Side-chain changes in a minibinder against a VOC family protein

A tryptophan, the largest of the side chains, sits on a loop at one edge of the binding site on this target, a VOC family protein from Weeksellaceae. The binder is a 92-residue miniprotein that meets the site with two helices. All structures and rankings here are computer predictions, and none comes from an experiment.

Target sequence: MITDIIAKLPMRQKGLTLNFYKKLGFTVFGNEFDNYLMLQRDNLQLHFFEFKNLVPDENYGQIYIRTTSIEDLFNTFIENKVAIHPNGHLAEKIWGQKEFSILDPDSNLITFGETLN

Starting binder sequence: GEVVAEVTVDLNEGELEIESSDDMLKKEMEEQFETLLDYHRENGQSYKELKRNVHFIVQTLRGHFPQYDYKAIVREDEDGNLFVDLVVREIN

A model of the two together, with the target as the first chain:
């Protein structure tokens, strides 16, 4: 029985990544390391490894996060002053999902989605 | 690979040209690049900001149409006019 899968994404500066993901409702958990960051929200984990020489324009890292309440989530992010570019604004997509997307400080793409009925 | 789509954007004139043999890809590219043009008209963009926003668009397209290869070029001329060229090809 497989119990979990955890994404590990690159970060250039731990403090910038932590501040960004706190606005998304993630919190630090577990042991703390200078070059590694472990975040959790809603029983999900997201980890970051240090990569100081990362070039953001060459970073194609992505994750897709499913939610059951995408409109409330989007509105909460707006209230918390998460910058969401119009290209990532909440929209119904032709592939049957309602989605919004953001780039983190290191250009990892984070897409939130909910299946349309 | 064979060219599936080509996009040309002139940010200062607000012009968008898309040729595509894939109708679903064309619809998504129209939405993305029209949104980019609207943003630019309302707020303006530096060259650096435009590169980031084009990277966003390409990442989104790659995530939903992974069968293609994407090459985007962002250009700024001597007068500060901004342009985007995107070529989409089949992976062979």
């Amino acid at each position: 029985m497989i119990t979990d899968i955890i994404a590990k994404l690159p970060m250039r500066q731990k403090g910038l990544t932590l501040n960004f993901y706190k606005k998304l409702g993630f919190t630090v958990f577990g042991n703390e390391f200078d070059n590694y960051l472990m975040l959790q929200r809603d029983n999900l984990q997201l980890h970051f490894f240090e990569f100081k020489n990362l070039v953001p324009d060459e970073n194609y890292g992505q994750i897709y996060i499913r939610t059951t309440s995408i409109e409330d989530l989007f509105n909460t992010f707006i209230e918390n002053k998460v910058a969401i570019h119009p290209n990532g604004h909440l929209a119904e997509k032709i592939w049957g999902q309602k989605e919004f997307s953001i780039l983190d400080p290191d250009s990892n793409l984070i897409t939130f989605g909910e299946t349309l009925n | 690979g064979e060219v599936v789509a080509e996009v040309t954007v002139d940010l200062n004139e607000g012009e968008l040209e898309i040729e595509s043999s894939d109708d679903m890809l064309k619809k998504e590219m129209e939405e993305q690049f029209e949104t980019l043009l609207d943003y630019h008209r309302e707020n303006g963009q530096s060259y650096k900001e435009l590169k980031r926003n084009v990277h966003f668009i390409v990442q989104t397209l790659r995530g939903h149409f992974p069968q293609y290869d994407y090459k985007a070029i962002v250009r700024e001329d001597e007068d500060g006019n901004l342009f985007v060229d995107l070529v989409v090809r089949e992976i062979n």

Helix 1 of the binder runs past the target's P86, N87, K93, I94 and the tryptophan, W95. Helix 2 covers the strand residues L103 and L109 and reaches the target's D57, N59 and Y60. Each candidate is made from, and compared with, the template, meaning the best design so far. Changes always refer to binder positions.

1. Q59K, in helix 2, ranks higher than the starting design. The glutamine hydrogen-bonds to the target's Q62 and to the backbone of its N59 and S107, and rests against its Y60 and L109. Lysine keeps the bonds to N59 and S107 but lies against L103 and S107 instead. Its charged tip plausibly suits backbone carbonyls well enough to offset the lost contacts, including some made by the binder's H55. Q59K enters the template.

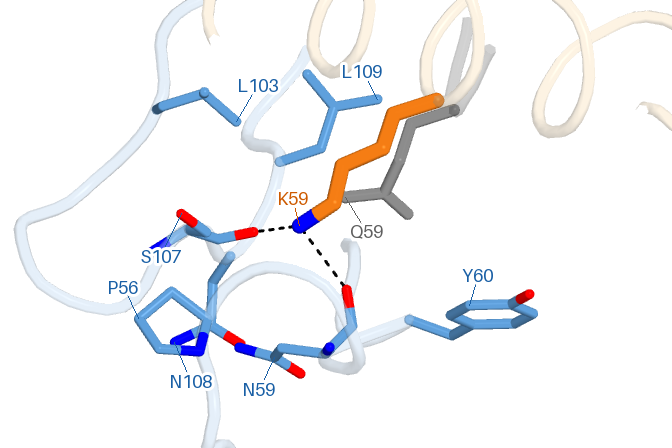
Q59K beside target N59, Y60, L103 and S107, with the old side chain in gray, the new one in orange and target residues in blue. Here and below, any dashes link polar atoms that lie close in one sampled model; the text follows the consensus of the predictions, so the two can differ.

2. F56M+I57N is expected to hurt. Methionine stays on the target's S101, I102 and L103 and adds H85 and L109, but leaves N87 and G88, which the phenylalanine ring covers. N57 gains a hydrogen bond to target N87, while the binder's Q32 loses its bonds to that residue. Disturbance around N87 may be the cost, and either change could cause it.

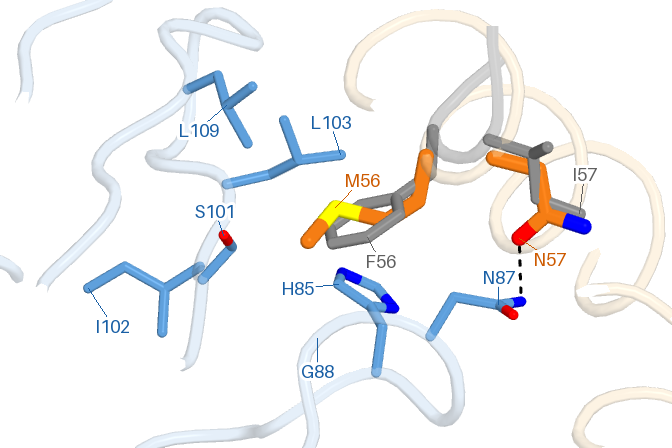
F56M+I57N with target H85, N87, G88 and L103.

3. With E28N, in helix 1, the design ranks lower. Glutamate forms a salt bridge with target K93 and leans on W95, whereas the shorter, neutral asparagine retains only W95. Since this change is made alone, it suggests that the charge pairing is worth keeping.

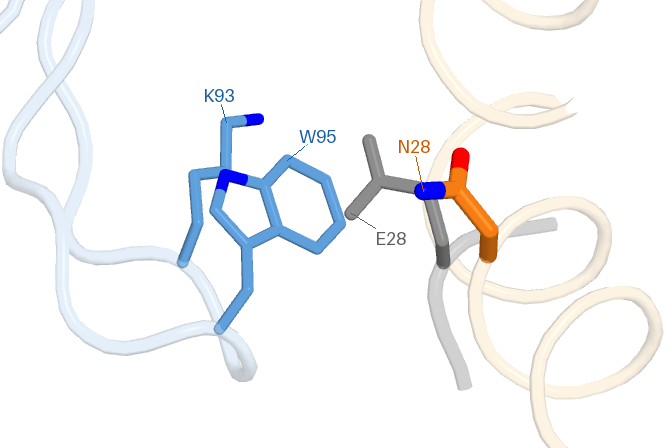
E28N with target K93 and W95.

4. K59L+R62K also falls below the template. Leucine contacts the target's Y60 and L109 and bonds to Q62 through its backbone, but its side chain cannot donate hydrogen bonds to target N59 and S107. K62 meets target Y60 as arginine does. The lost polar tip is the likelier cause, although the pair is not separated.

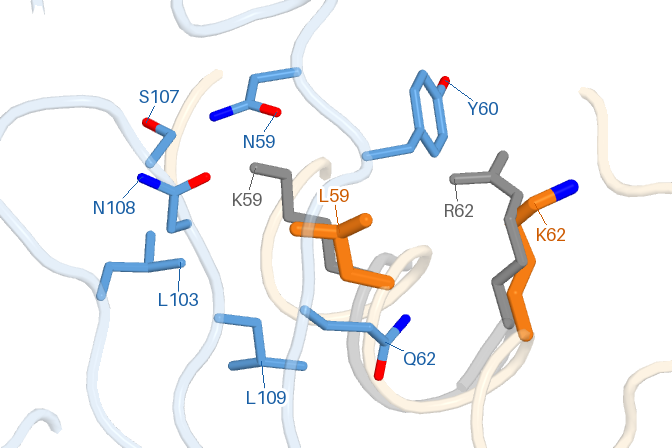
K59L+R62K with target N59, Y60, Q62, S107 and L109.

5. M24I+E31Y, both in helix 1, is expected to help. Isoleucine only grazes target I94, on which methionine rests. Tyrosine gives up the glutamate's salt bridge to target K93 and settles against A91. With the binder's E28 still paired to K93, a ring over the small alanine may be more useful than another acid. The credit cannot be divided, and both changes are carried forward.

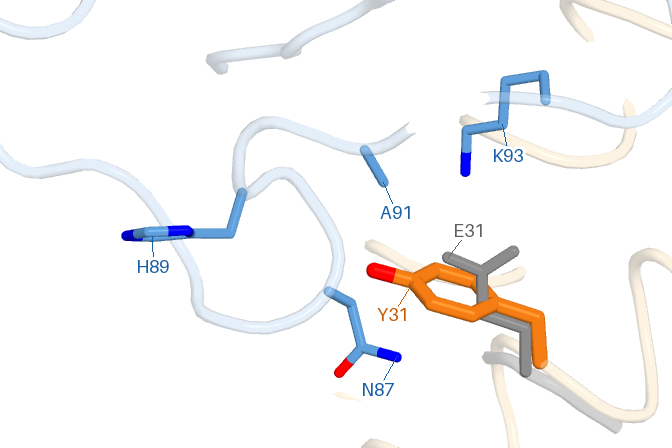
E31Y with target H89, A91 and K93.

6. E28V+K59Y ranks far lower. The model finds no reliable placement for the binder, so the new contacts are unknown. The pair removes the acid facing target K93 and puts a bulky ring where lysine reaches the target backbone. Losing these polar anchors together could explain the result.

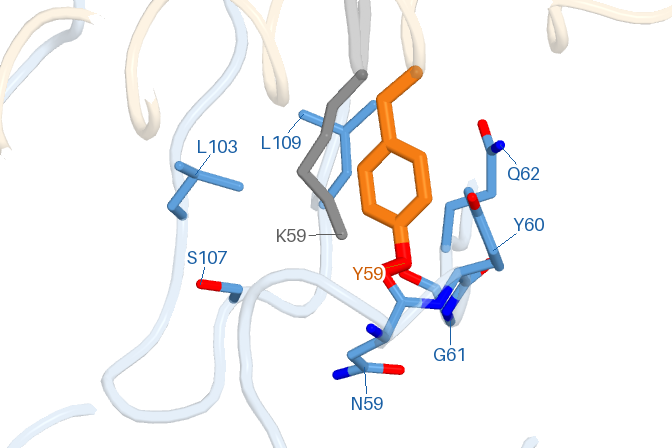
K59Y with target N59, Y60, Q62 and S107.

7. E28H+F56W is expected to hurt badly, and again the binding arrangement is uncertain. Histidine lacks the negative charge that pairs with target K93. Tryptophan may be too large for the space phenylalanine fills among the target's H85, N87, G88, S101 and L103, but its effect is not isolated.

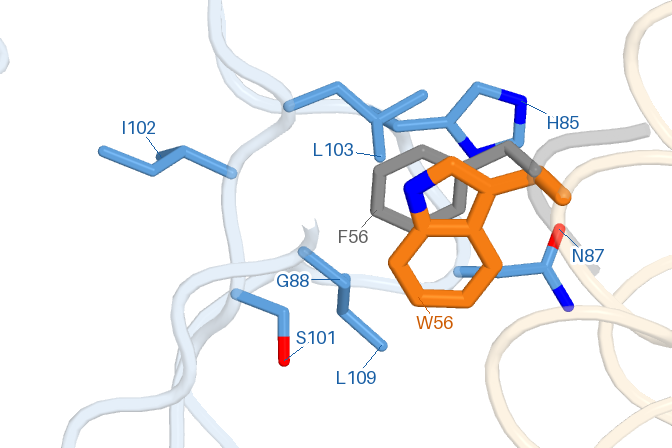
F56W with target H85, N87, G88 and L103.

8. N53S+I57L leaves the ranking about level. Serine preserves the hydrogen bond to target H85 without the asparagine's packing, and leucine sits more loosely against target N87 than isoleucine does. These helix 2 positions appear to tolerate similar side chains. The template stays as it is.

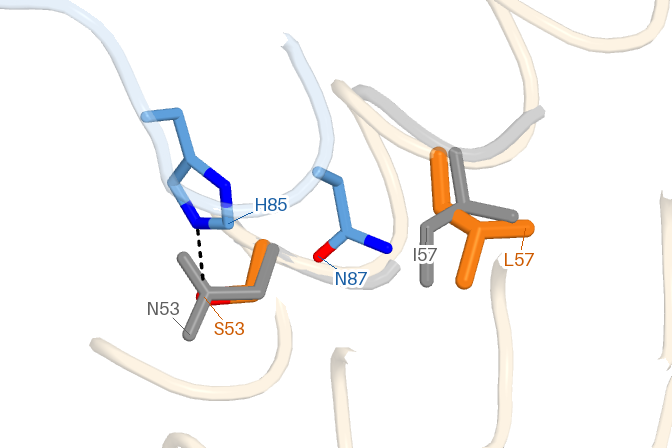
N53S+I57L with target H85 and N87.

9. For G63A+H64R, the ranking rises. Alanine, like glycine, only brushes the target's Q62 and L109. Arginine stays on target W95 but loses the histidine's hydrogen bond to E99. Elsewhere, the binder's T60 gains contact with target L109 and its I24 with I94, while its F65 leaves W95. A cation beside an indole ring is often favorable, which may contribute here. The template takes both changes.

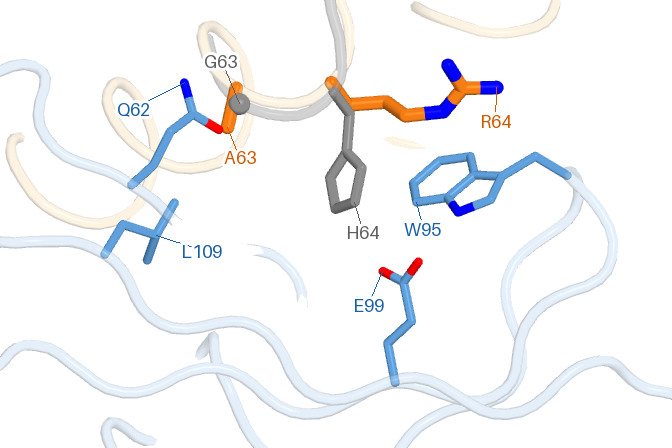
G63A+H64R with target Q62, W95, E99 and L109.

10. R52L+F56N drops far down the ranking, with no dependable model of the complex. The binder's R52 has no consistent target contact in the template, whereas F56 lies across the middle of the site. Replacing that ring with a small polar amide is the more plausible cause, though an indirect role for R52 remains possible.

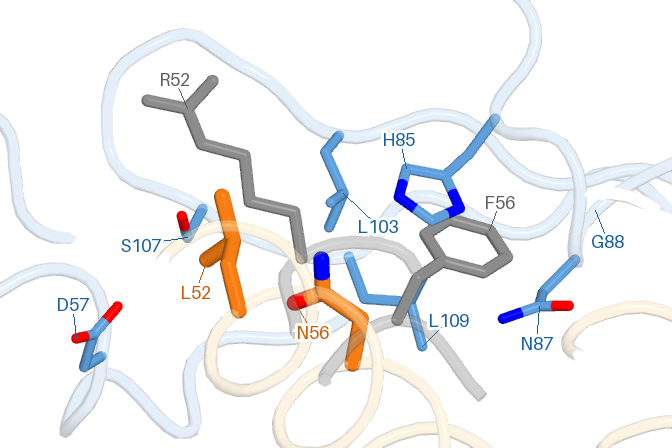
R52L+F56N with target H85, N87, G88 and L103.

11. R64F is expected to hurt. Phenylalanine keeps the contact with target W95 and adds the target's Y64 and E99, so broader contact does not ensure a better rank. The position may prefer a flexible cation to a neutral ring near the tryptophan and the acidic E99.

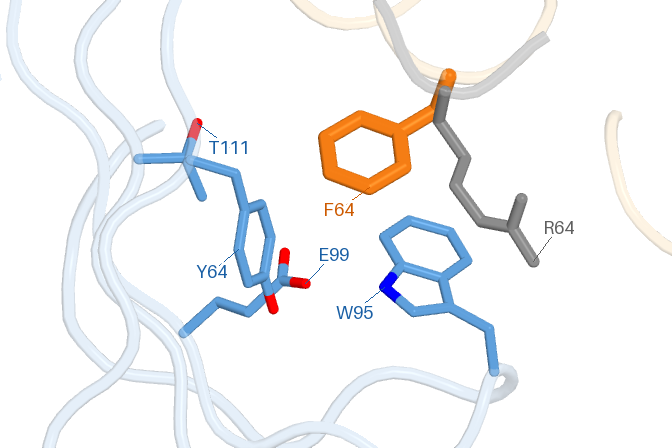
R64F with target Y64, W95 and E99.

12. The Q32S+N53S candidate ranks lower. Serine 32 keeps a hydrogen bond to target N87 through its own backbone but loses the one made by the glutamine side chain. S53 still bonds to target H85. Because N53S appears tolerated in candidate 8, the shortened reach at position 32 is the likelier problem.

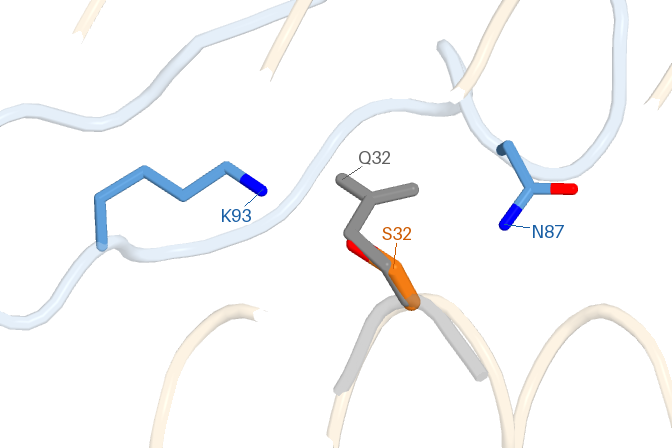
Q32S with target N87 and K93.

13. I57L+R62Y ranks far below the template. Leucine still meets target N87 and tyrosine still meets target Y60, while the binder's T60 loses target L109. These modest shifts do not explain so large a fall. Suspicion rests mainly on replacing R62, since I57L is part of the level result in candidate 8.

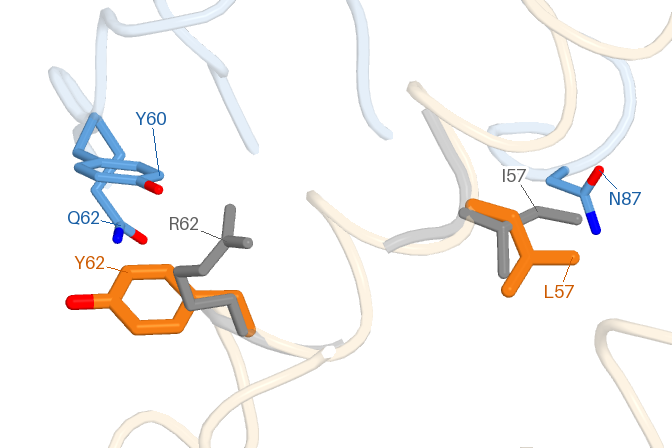
I57L+R62Y with target Y60, Q62 and N87.

14. L36N+Y39V, in helix 1, makes no clear difference. Position 36 remains at the fringe of target N87, and valine rests on target P86 as tyrosine does. A small nonpolar group seems sufficient against this proline. Neither change is kept.

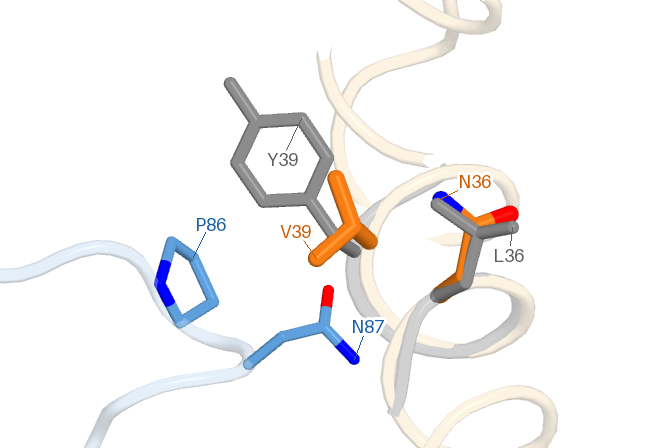
L36N+Y39V with target P86 and N87.

15. T35V+A63G is expected to help. Valine lies on the target's P86 and N87 just as threonine does, but offers a methyl in place of a hydroxyl, which probably suits the proline ring. Position 63 returns to glycine, whose backbone now hydrogen-bonds to target Q62. The binder's Q32 also regains a bond to the N87 backbone, although its F56 and T60 shed some packing. Either change may be responsible, and both pass into the template.

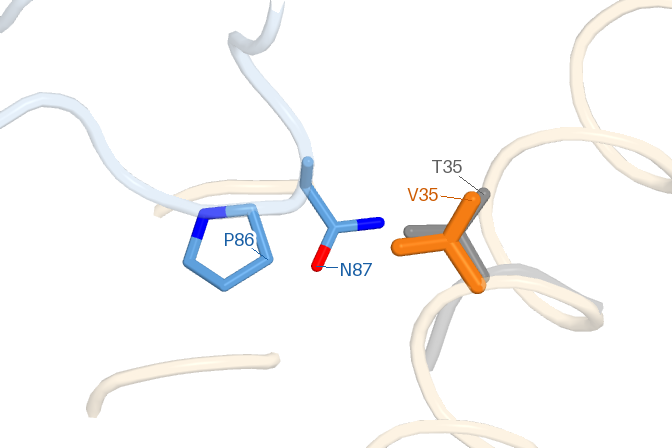
T35V with target P86 and N87.

16. Y31F+R62K, a chemically conservative pair, ranks much lower. Phenylalanine still covers target A91, but lysine hardly reaches target Y60, on which arginine rests, and the bond from the binder's G63 to target Q62 disappears. Every candidate that replaces R62 has lost ground, which points to the arginine. However, it is never changed alone, and the tyrosine hydroxyl may matter too.

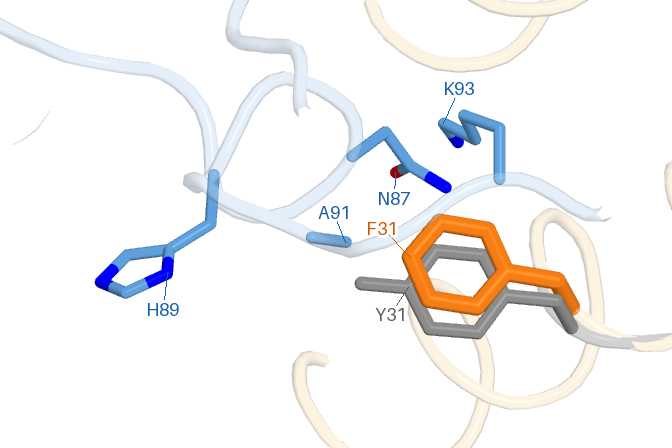
Y31F with target H89, A91 and K93.

17. I24K+R64I is expected to hurt considerably. Lysine makes no lasting contact where isoleucine meets target I94. The binder's K27 also leaves I94, and its E28 no longer lies closely against target K93. I64 still touches target W95, but lacks the arginine's charge. Helix 1 seems to loosen at this edge, and the loss of R64 may add to the cost, as in candidate 11.

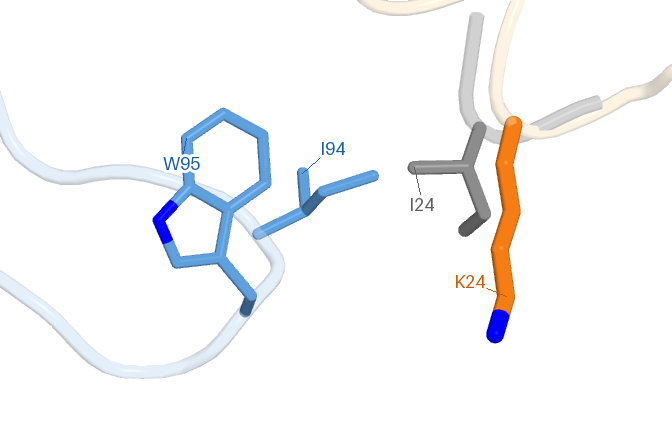
I24K with target I94 and W95.

The best design overall is candidate 15, which carries M24I+E31Y+T35V+Q59K+H64R. It ranks far higher than the start, and its interface is predicted with confidence.

Final binder sequence: GEVVAEVTVDLNEGELEIESSDDILKKEMEYQFEVLLDYHRENGQSYKELKRNVHFIVKTLRGRFPQYDYKAIVREDEDGNLFVDLVVREIN

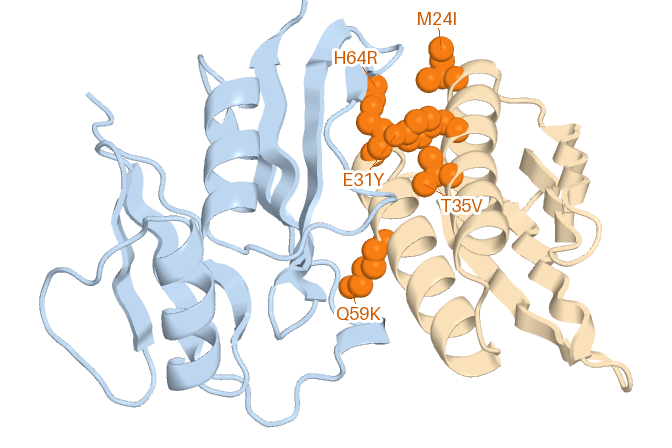
The final complex, with the target in pale blue, the binder in pale orange and side chains that differ from the start as orange spheres.

Along helix 1, the predictions favor an acid at binder position 28 to pair with target K93, and a glutamine at 32 long enough to hydrogen-bond with target N87. Around these, the preferred design places nonpolar surface on the target: I24 against I94, the ring of Y31 against A91, and V35 against P86. Those choices arise in paired changes, so their individual value is less certain. Binder positions 36, 39, 53 and 57 appear more permissive.

Along helix 2, the predictions favor phenylalanine at 56, over the target's H85, N87, G88 and L103, and lysine at 59, donating hydrogen bonds to the target backbone. They also favor arginine at 62 against target Y60 and at 64 against target W95. The clearest things to avoid are removing the acid at 28 and putting a nonpolar side chain at 64. Evidence from paired changes also argues against replacing F56 or R62, shortening Q32, placing leucine or tyrosine at 59, or putting lysine at 24.